Student: Which surface of the target does this nanobody cover?

Tutor: A mostly helical face, with adjoining loops, of a hemerythrin-like domain-containing protein from Rubricoccus marinus. All the structures and outcomes here come from computer prediction, and none is an experimental measurement.

Student: Here is the target: MRGGMGEDMDTIHALLADHQAIERRVVDRSDGVETWTESDDPEVAARIREHVRQMDARLEDGRPIRRWDPLFAEIFEHADAITMEIEDTERGVRVVETSNDPYVVRLIQQHAHRAVSEFVDRGMDRAHEPTPLPEGY

And here is the starting nanobody: QVQLQESGGGLVQPGGSLRLSCAASGSNVIIYYMGWYRQAPGKQRELVAAISSSGSTNYADSVKGRFTISRDNAKNTVYLQMNSLKPEDTAVYYCTAGEGSTWRFYWGQGTQVTVSS

In silico complex, binder last:
């Protein structure tokens, strides 16, 4: 994977700037989460696909982002327990994230609902805020 | 750990120009992108322009051809040259920066730009 820190940051910043063009659907699973992140704007759709793959590579390689954020720090501590399946759609990506560890499932679901969906809803205003760990975690 | 200091706002007539500056400072600072957002009363903060450390730029459609973003990597300073200003450009302009080692995003305090006769 060739994504440097600057390239990944540029991609995330562009998506946060264009957050109003992003549509998102999240479906909880017993073992994780299934999400669709899509846009009618082809440039935004391409950036969504790029971003998801940049993050998959970081998770696989143990190269964390947002370590100051409690949820992200905890996710990267358990990166080996997370499986990520990525499939392009016509308008973006479908992602299935799973784990055999029920505590990691809670992290995956918290990330989908309380981080990514909030980034899509609020953009840069949300991006500088931390994400709490799941209740009872 | 990053502080952003903005300057250059003010009152200007339609058709006029302003140049905004913003310097990023802090220990262990590696700044991968810098940019400008703006917020008019009652609206969400919106992108104006951004520039990566490699010089790649991104502009909002509403400012293309009128605004130019540039940066001085040695000083960690970003500039926004605003030409042909219109009343709809009136807003508080916020500097932003993405710091690479922590992946943290920062905002400046904002500088008012008012375009009015």
């Amino acid at each position: 994977m060739r994504g440097g820190m600057g390239e990944d940051m540029d991609t995330i910043h562009a998506l946060l700037a264009d957050h109003q063009a992003i549509e998102r659907r999240v479906v909880d699973r017993s073992d994780g989460v299934e999400t669709w992140t899509e846009s009618d704007d082809p440039e935004v759709a391409a950036r969504i696909r790029e971003h998801v793959r940049q993050m998959d590579a970081r998770l696989e390689d143990g190269r964390p982002i947002r370590r100051w954020d409690p949820l992200f720090a905890e996710i990267f501590e358990h990166a080996d327990a997370i499986t990520m399946e990525i499939e392009d759609t016509e308008r973006g990506v479908r992602v299935v994230e799973t784990s055999n560890d029920p505590y990691v499932v809670r992290l995956i679901q918290q990330h989908a609902h309380r981080a990514v969906s909030e980034f899509v809803d609020r953009g840069m205003d949300r991006a500088h805020e931390p994400t709490p760990l799941p209740e009872g975690y | 750990q990053v502080q952003l200091q903005e300057s250059g706002g003010g009152l200007v007539q339609p058709g006029g120009s302003l140049r905004l500056s913003c310097a990023a400072s802090g220990s262990n600072v590696i700044i991968y992108y810098m940019g400008w957002y703006r917020q008019a009363p009652g609206k969400q903060r919106e992108l104006v322009a951004a520039i990566s450390s490699s010089g790649s730029t991104n502009y909002a459609d509403s400012v293309k051809g009128r605004f130019t973003i540039s940066r001085d990597n040695a000083k960690n300073t970003v500039y926004l040259q605003m030409n042909s200003l219109k009343p709809e450009d009136t807003a508080v302009y916020y500097c932003t920066a993405g710091e690479g080692s922590t992946w943290r995003f920062y905002w400046g305090q904002g500088t008012q730009v008012t375009v009015s006769s």

Numbering runs sequentially along each chain, not by an antibody scheme. What does mutating the binder's glycine 98 to serine do?

Tutor: This CDR3 mutation is expected to help. Glycine only grazes the target's Met9, whereas serine rests against the target's His13 and hydrogen-bonds to it. The binder's Phe105 loses its contact with Met9, but a small hydroxyl reaching the histidine probably outweighs that. Ser98 is carried forward.

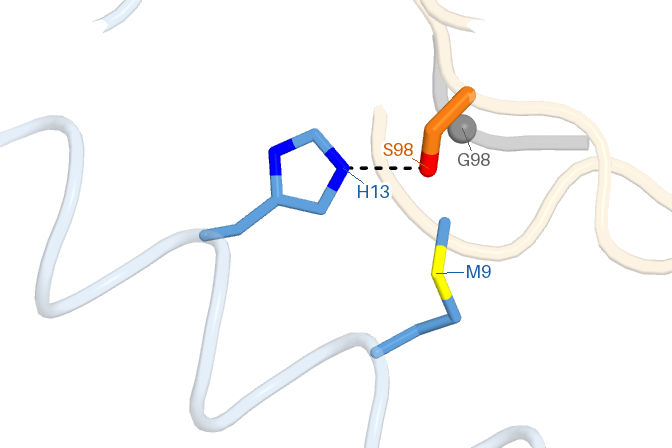
Glycine 98 to serine beside the target's Met9 and His13, with the old side chain in gray, the new one in orange and target residues in blue. In every panel, a dashed line is a polar contact in that particular model; the text goes by what most predictions agree on, which may be fewer bonds.

Student: What about tyrosine 33 to methionine, in CDR1?

Tutor: It is predicted to be strongly deleterious. Tyrosine lies against the target's His13, and with methionine no reliable placement of the binder emerges, so there are no new contacts to interpret. Tyr33 stays.

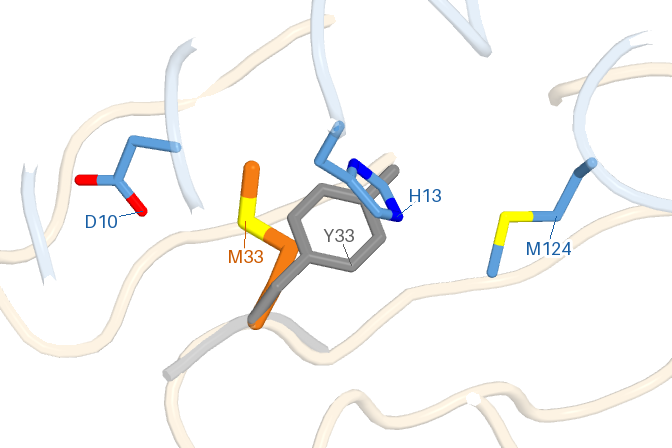
Tyrosine 33 to methionine, with the target's Asp10, His13 and Met124.

Student: And alanine 50 to tyrosine, in CDR2?

Tutor: The prediction is a beneficial change. Alanine has no consistent partner, while tyrosine is long enough to lay its ring on the target's His13 and hydrogen-bond to the backbone of Ala14, which likely explains the gain. The binder's Tyr33 also picks up the target's Met9, and its Thr102 forms a backbone hydrogen bond with the target's Arg66, though contacts with the target's Met5 and Arg58 disappear. Tyr50 joins the best design so far.

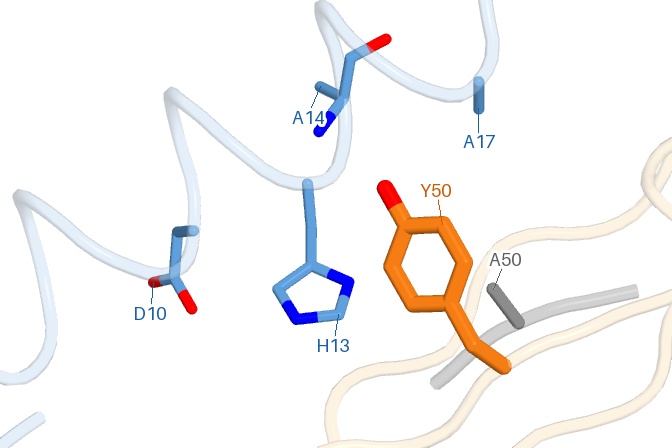
Alanine 50 to tyrosine, with the target's Asp10, His13, Ala14 and Ala17.

Student: In the same loop, how does serine 53 to leucine fare?

Tutor: This step is predicted to be neutral. Neither side chain stays in touch with the target, so the added hydrophobic surface seems to have nothing to cover. Serine remains.

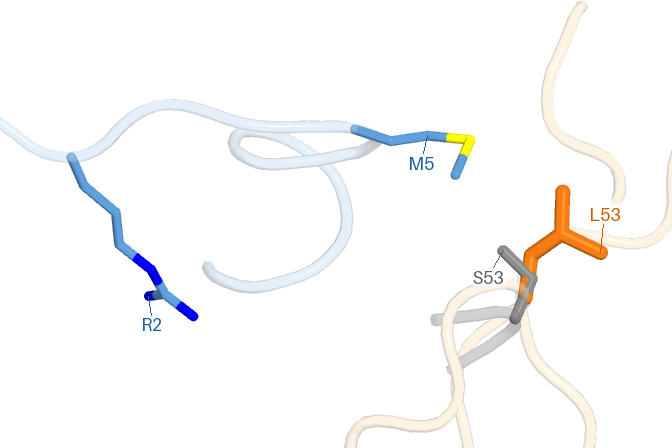
Serine 53 to leucine, with the target's Arg2 and Met5.

Student: What happens with arginine 104 to threonine, in CDR3?

Tutor: That is expected to hurt badly. Arginine lies against the target's Trp68, as its long chain and flat charged end suit an aromatic ring. Threonine hardly reaches it, and the binder shifts: its Tyr33 leaves the target's Met9 and Asp10 for Met124, and its Tyr37 hydrogen-bonds to the target's His128. Arg104 may help hold the orientation, and it is kept.

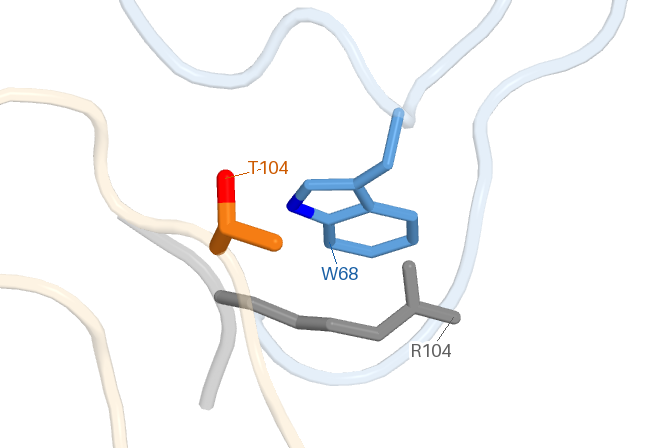
Arginine 104 to threonine, with the target's Trp68.

Student: How about tyrosine 32 to asparagine, in CDR1?

Tutor: It comes out as deleterious in the prediction. Tyrosine touches the target's Gly6 and Met9, and hydrogen-bonds to Asp10 and the Gly6 backbone. Asparagine retains only Met9. Elsewhere, the binder's Phe105 regains Met9 and its Leu47 leaves the target's Ala17. The best design so far is unchanged.

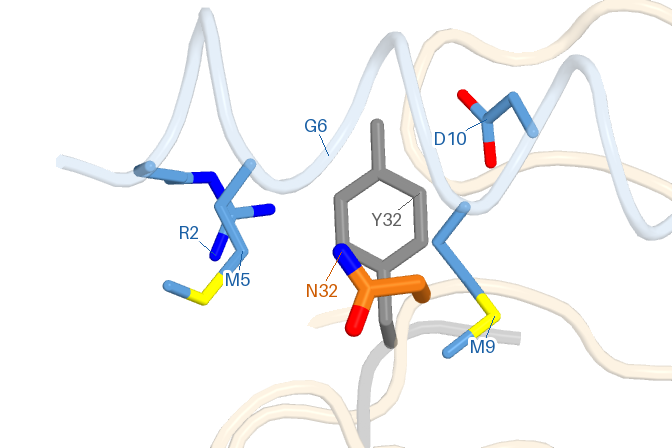
Tyrosine 32 to asparagine, with the target's Arg2, Met5, Gly6, Met9 and Asp10.

Student: And serine 98 to valine?

Tutor: Valine is expected to hurt a great deal. It touches the target's Met9 but has no hydroxyl for the hydrogen bond to His13, and the binder's Thr102 loses a backbone bond to the target's Trp68. A polar partner for the histidine appears to matter more than hydrophobic contact here, so serine stays.

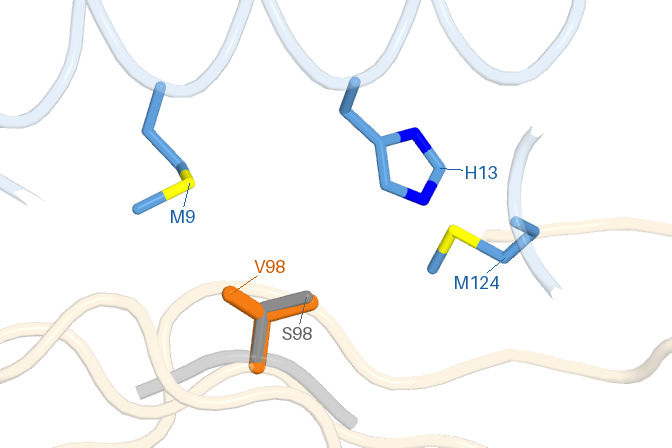
Serine 98 to valine, with the target's Met9, His13 and Met124.

Student: What does tyrosine 33 to lysine do?

Tutor: The mutation is predicted to be severely deleterious. Tyrosine now covers the target's Met9, Asp10 and His13 and hydrogen-bonds to Asp10. Lysine could in principle pair with that aspartate, but no dependable complex is predicted. A charge may sit poorly on this partly nonpolar patch, although there are no contacts to confirm it. Lysine is dropped.

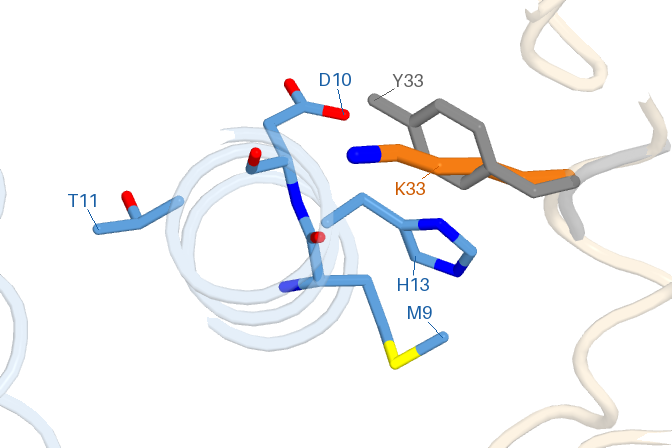
Tyrosine 33 to lysine, laid onto the earlier design's pose, with the target's Met9, Asp10, Thr11 and His13.

Student: What about tyrosine 32 to glutamate?

Tutor: Glutamate is expected to help, and it is carried forward. It gives up tyrosine's hydrogen bonds to the target's Gly6 and Asp10 and keeps just the Met9 contact, much as asparagine does with the opposite outcome. The contacts therefore don't explain the gain. The negative charge might matter, but no salt bridge appears.

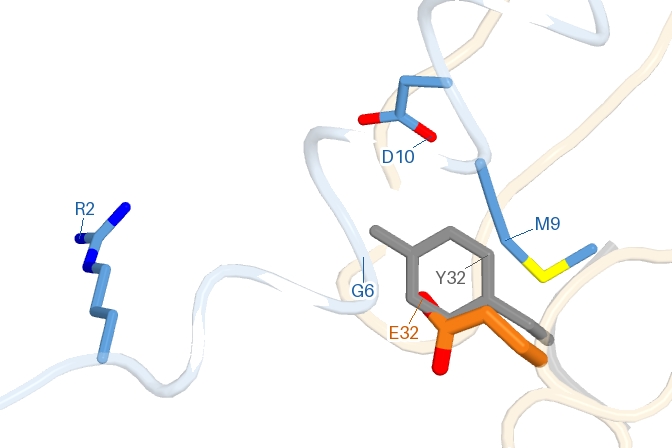
Tyrosine 32 to glutamate, with the target's Arg2, Gly6, Met9 and Asp10.

Student: And tyrosine 33 to methionine on this background?

Tutor: Here it is predicted to be beneficial. With Glu32 next door, tyrosine touches only the target's His13, while flexible methionine spreads over Met9, Asp10 and His13. The same mutation is predicted to hurt badly before Tyr50 and Glu32 are present, so its value seems to depend on one or both of them. Met33 enters the best design so far.

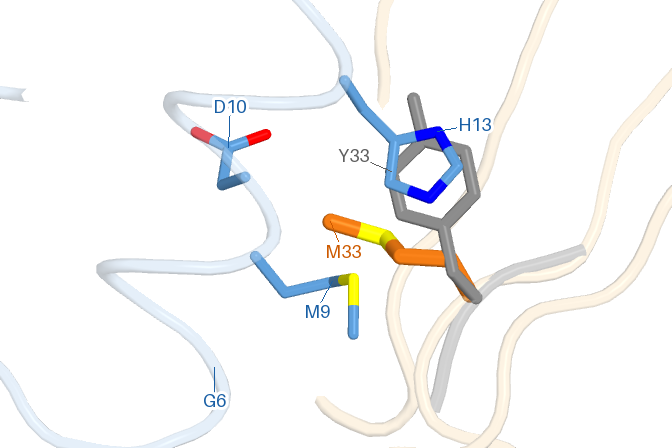
Tyrosine 33 to methionine, with the target's Gly6, Met9, Asp10 and His13.

Student: How does threonine 102 to isoleucine fare in CDR3?

Tutor: It is expected to hurt considerably. The backbone hydrogen bond to the target's Arg66 survives, and isoleucine adds contact with Trp68. The binder's Trp103 gains the target's Arg66, and its Phe105 replaces Ser98 against the target's Met9. Those changes don't readily account for so large a loss. Threonine stays.

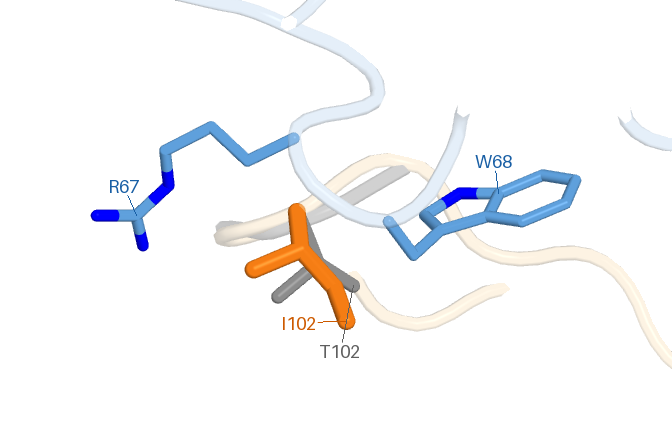
Threonine 102 to isoleucine, with the target's Arg67 and Trp68.

Student: What if we revert serine 98 to glycine?

Tutor: The reversal is predicted to be highly deleterious. Serine's hydrogen bond to the target's His13 goes, and glycine merely brushes Met9. The binder's Tyr50 and Trp103 also lose their hydrogen bonds to the target's Ala14 and Trp68. The binder's Tyr37 now bonds to His13, apparently without compensating. Serine seems to organize its surroundings, and it is retained.

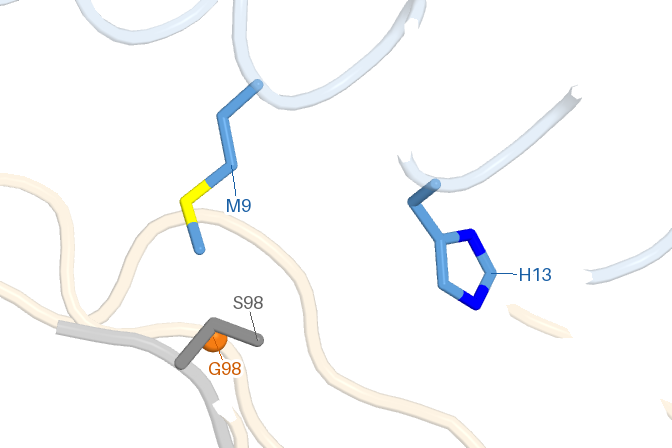
Serine 98 to glycine, with the target's Met9 and His13.

Student: And threonine 102 to valine?

Tutor: Valine is expected to hurt sharply. It keeps the backbone bond to the target's Arg66 and adds one to Trp68, while the neighbors rearrange as with isoleucine. Since valine is nearly threonine's shape, the missing hydroxyl is the likely cause, perhaps through solvation or loop shape, though it shows no bond to the target. Thr102 remains.

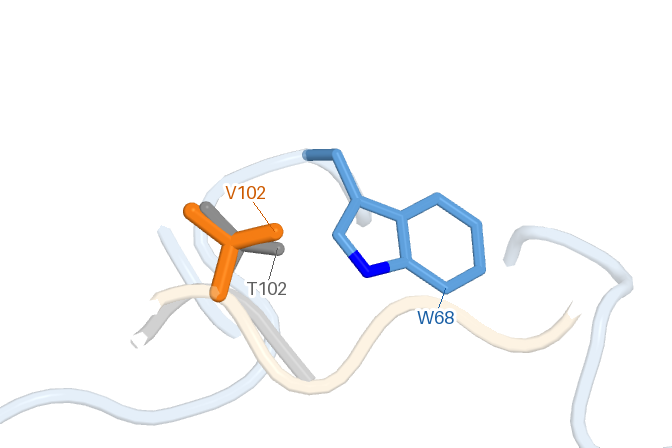
Threonine 102 to valine, with the target's Trp68.

Student: What does tryptophan 103 to leucine do, also in CDR3?

Tutor: A strongly deleterious effect is predicted. Tryptophan nestles among the target's Asp8, Met9, Ile12, Met55 and Ile65, with a backbone hydrogen bond to Trp68. Leucine reaches only Met9, Ile12 and Ile65, and the Trp68 bond passes to the binder's Thr102. Leucine is probably too small for this largely hydrophobic pocket, and it is not kept.

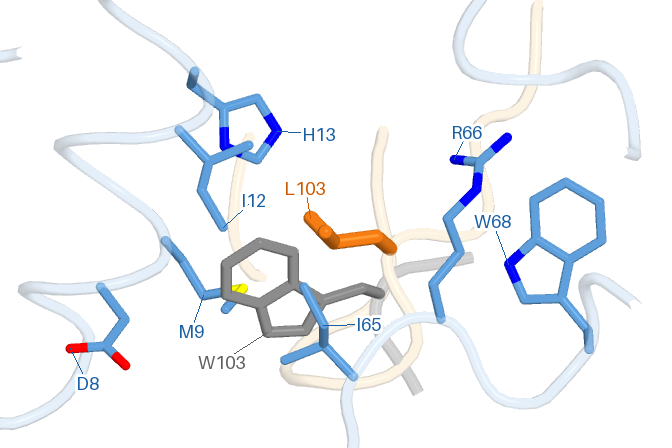
Tryptophan 103 to leucine, with the target's Asp8, Met9, Ile12, His13, Ile65, Arg66 and Trp68.

Student: And tryptophan 103 to phenylalanine?

Tutor: That is also expected to hurt greatly. Phenylalanine keeps the target's Asp8, Met9, Ile12 and Ile65 and adds Arg58, but like leucine it misses Met55 and the Trp68 bond. The pocket seems to need tryptophan's full double ring, so Trp103 stays.

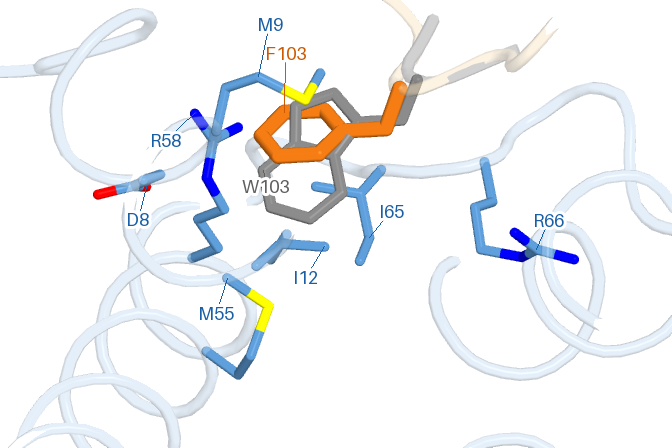
Tryptophan 103 to phenylalanine, with the target's Asp8, Met9, Ile12, Met55, Arg58, Ile65 and Arg66.

Student: Which design is best overall?

Tutor: The one with Glu32, Met33, Tyr50 and Ser98, which is predicted to be far better than the start and has a confidently modelled interface. Its sequence is: QVQLQESGGGLVQPGGSLRLSCAASGSNVIIEMMGWYRQAPGKQRELVAYISSSGSTNYADSVKGRFTISRDNAKNTVYLQMNSLKPEDTAVYYCTASEGSTWRFYWGQGTQVTVSS

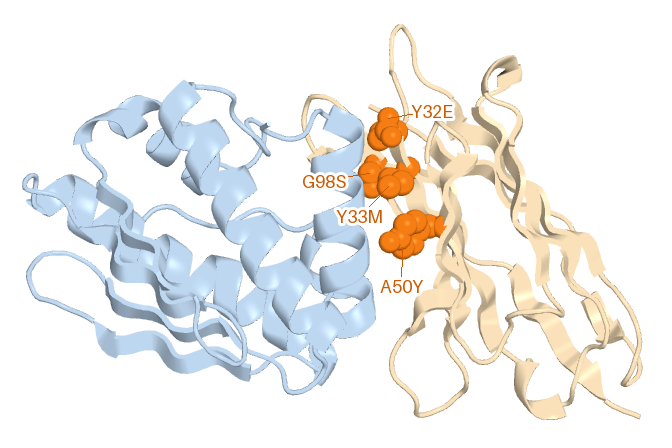
The whole final complex, with the target in pale blue, the binder in pale orange and side chains that differ from the start as orange spheres.

Student: So what does this target want from a binder?

Tutor: The predictions favor tryptophan at binder position 103 for the hydrophobic pocket, flanked by threonine at 102 and a long arginine at 104 against the target's Trp68. Around the target's His13, they favor a small hydroxyl at 98, tyrosine at 50 and, with Tyr50 and Glu32 present, methionine at 33. Glutamate is preferred at 32, for unclear reasons.

The binder's Phe105 and Trp107 cover the target's Met124 and His128, while its Gln44 and Arg45 pair with the target's Gln20 and Asp125, though these binder positions are untested. The predictions disfavor shrinking 103 or 104, losing the hydroxyl at 98 or 102, lysine at 33 and asparagine at 32.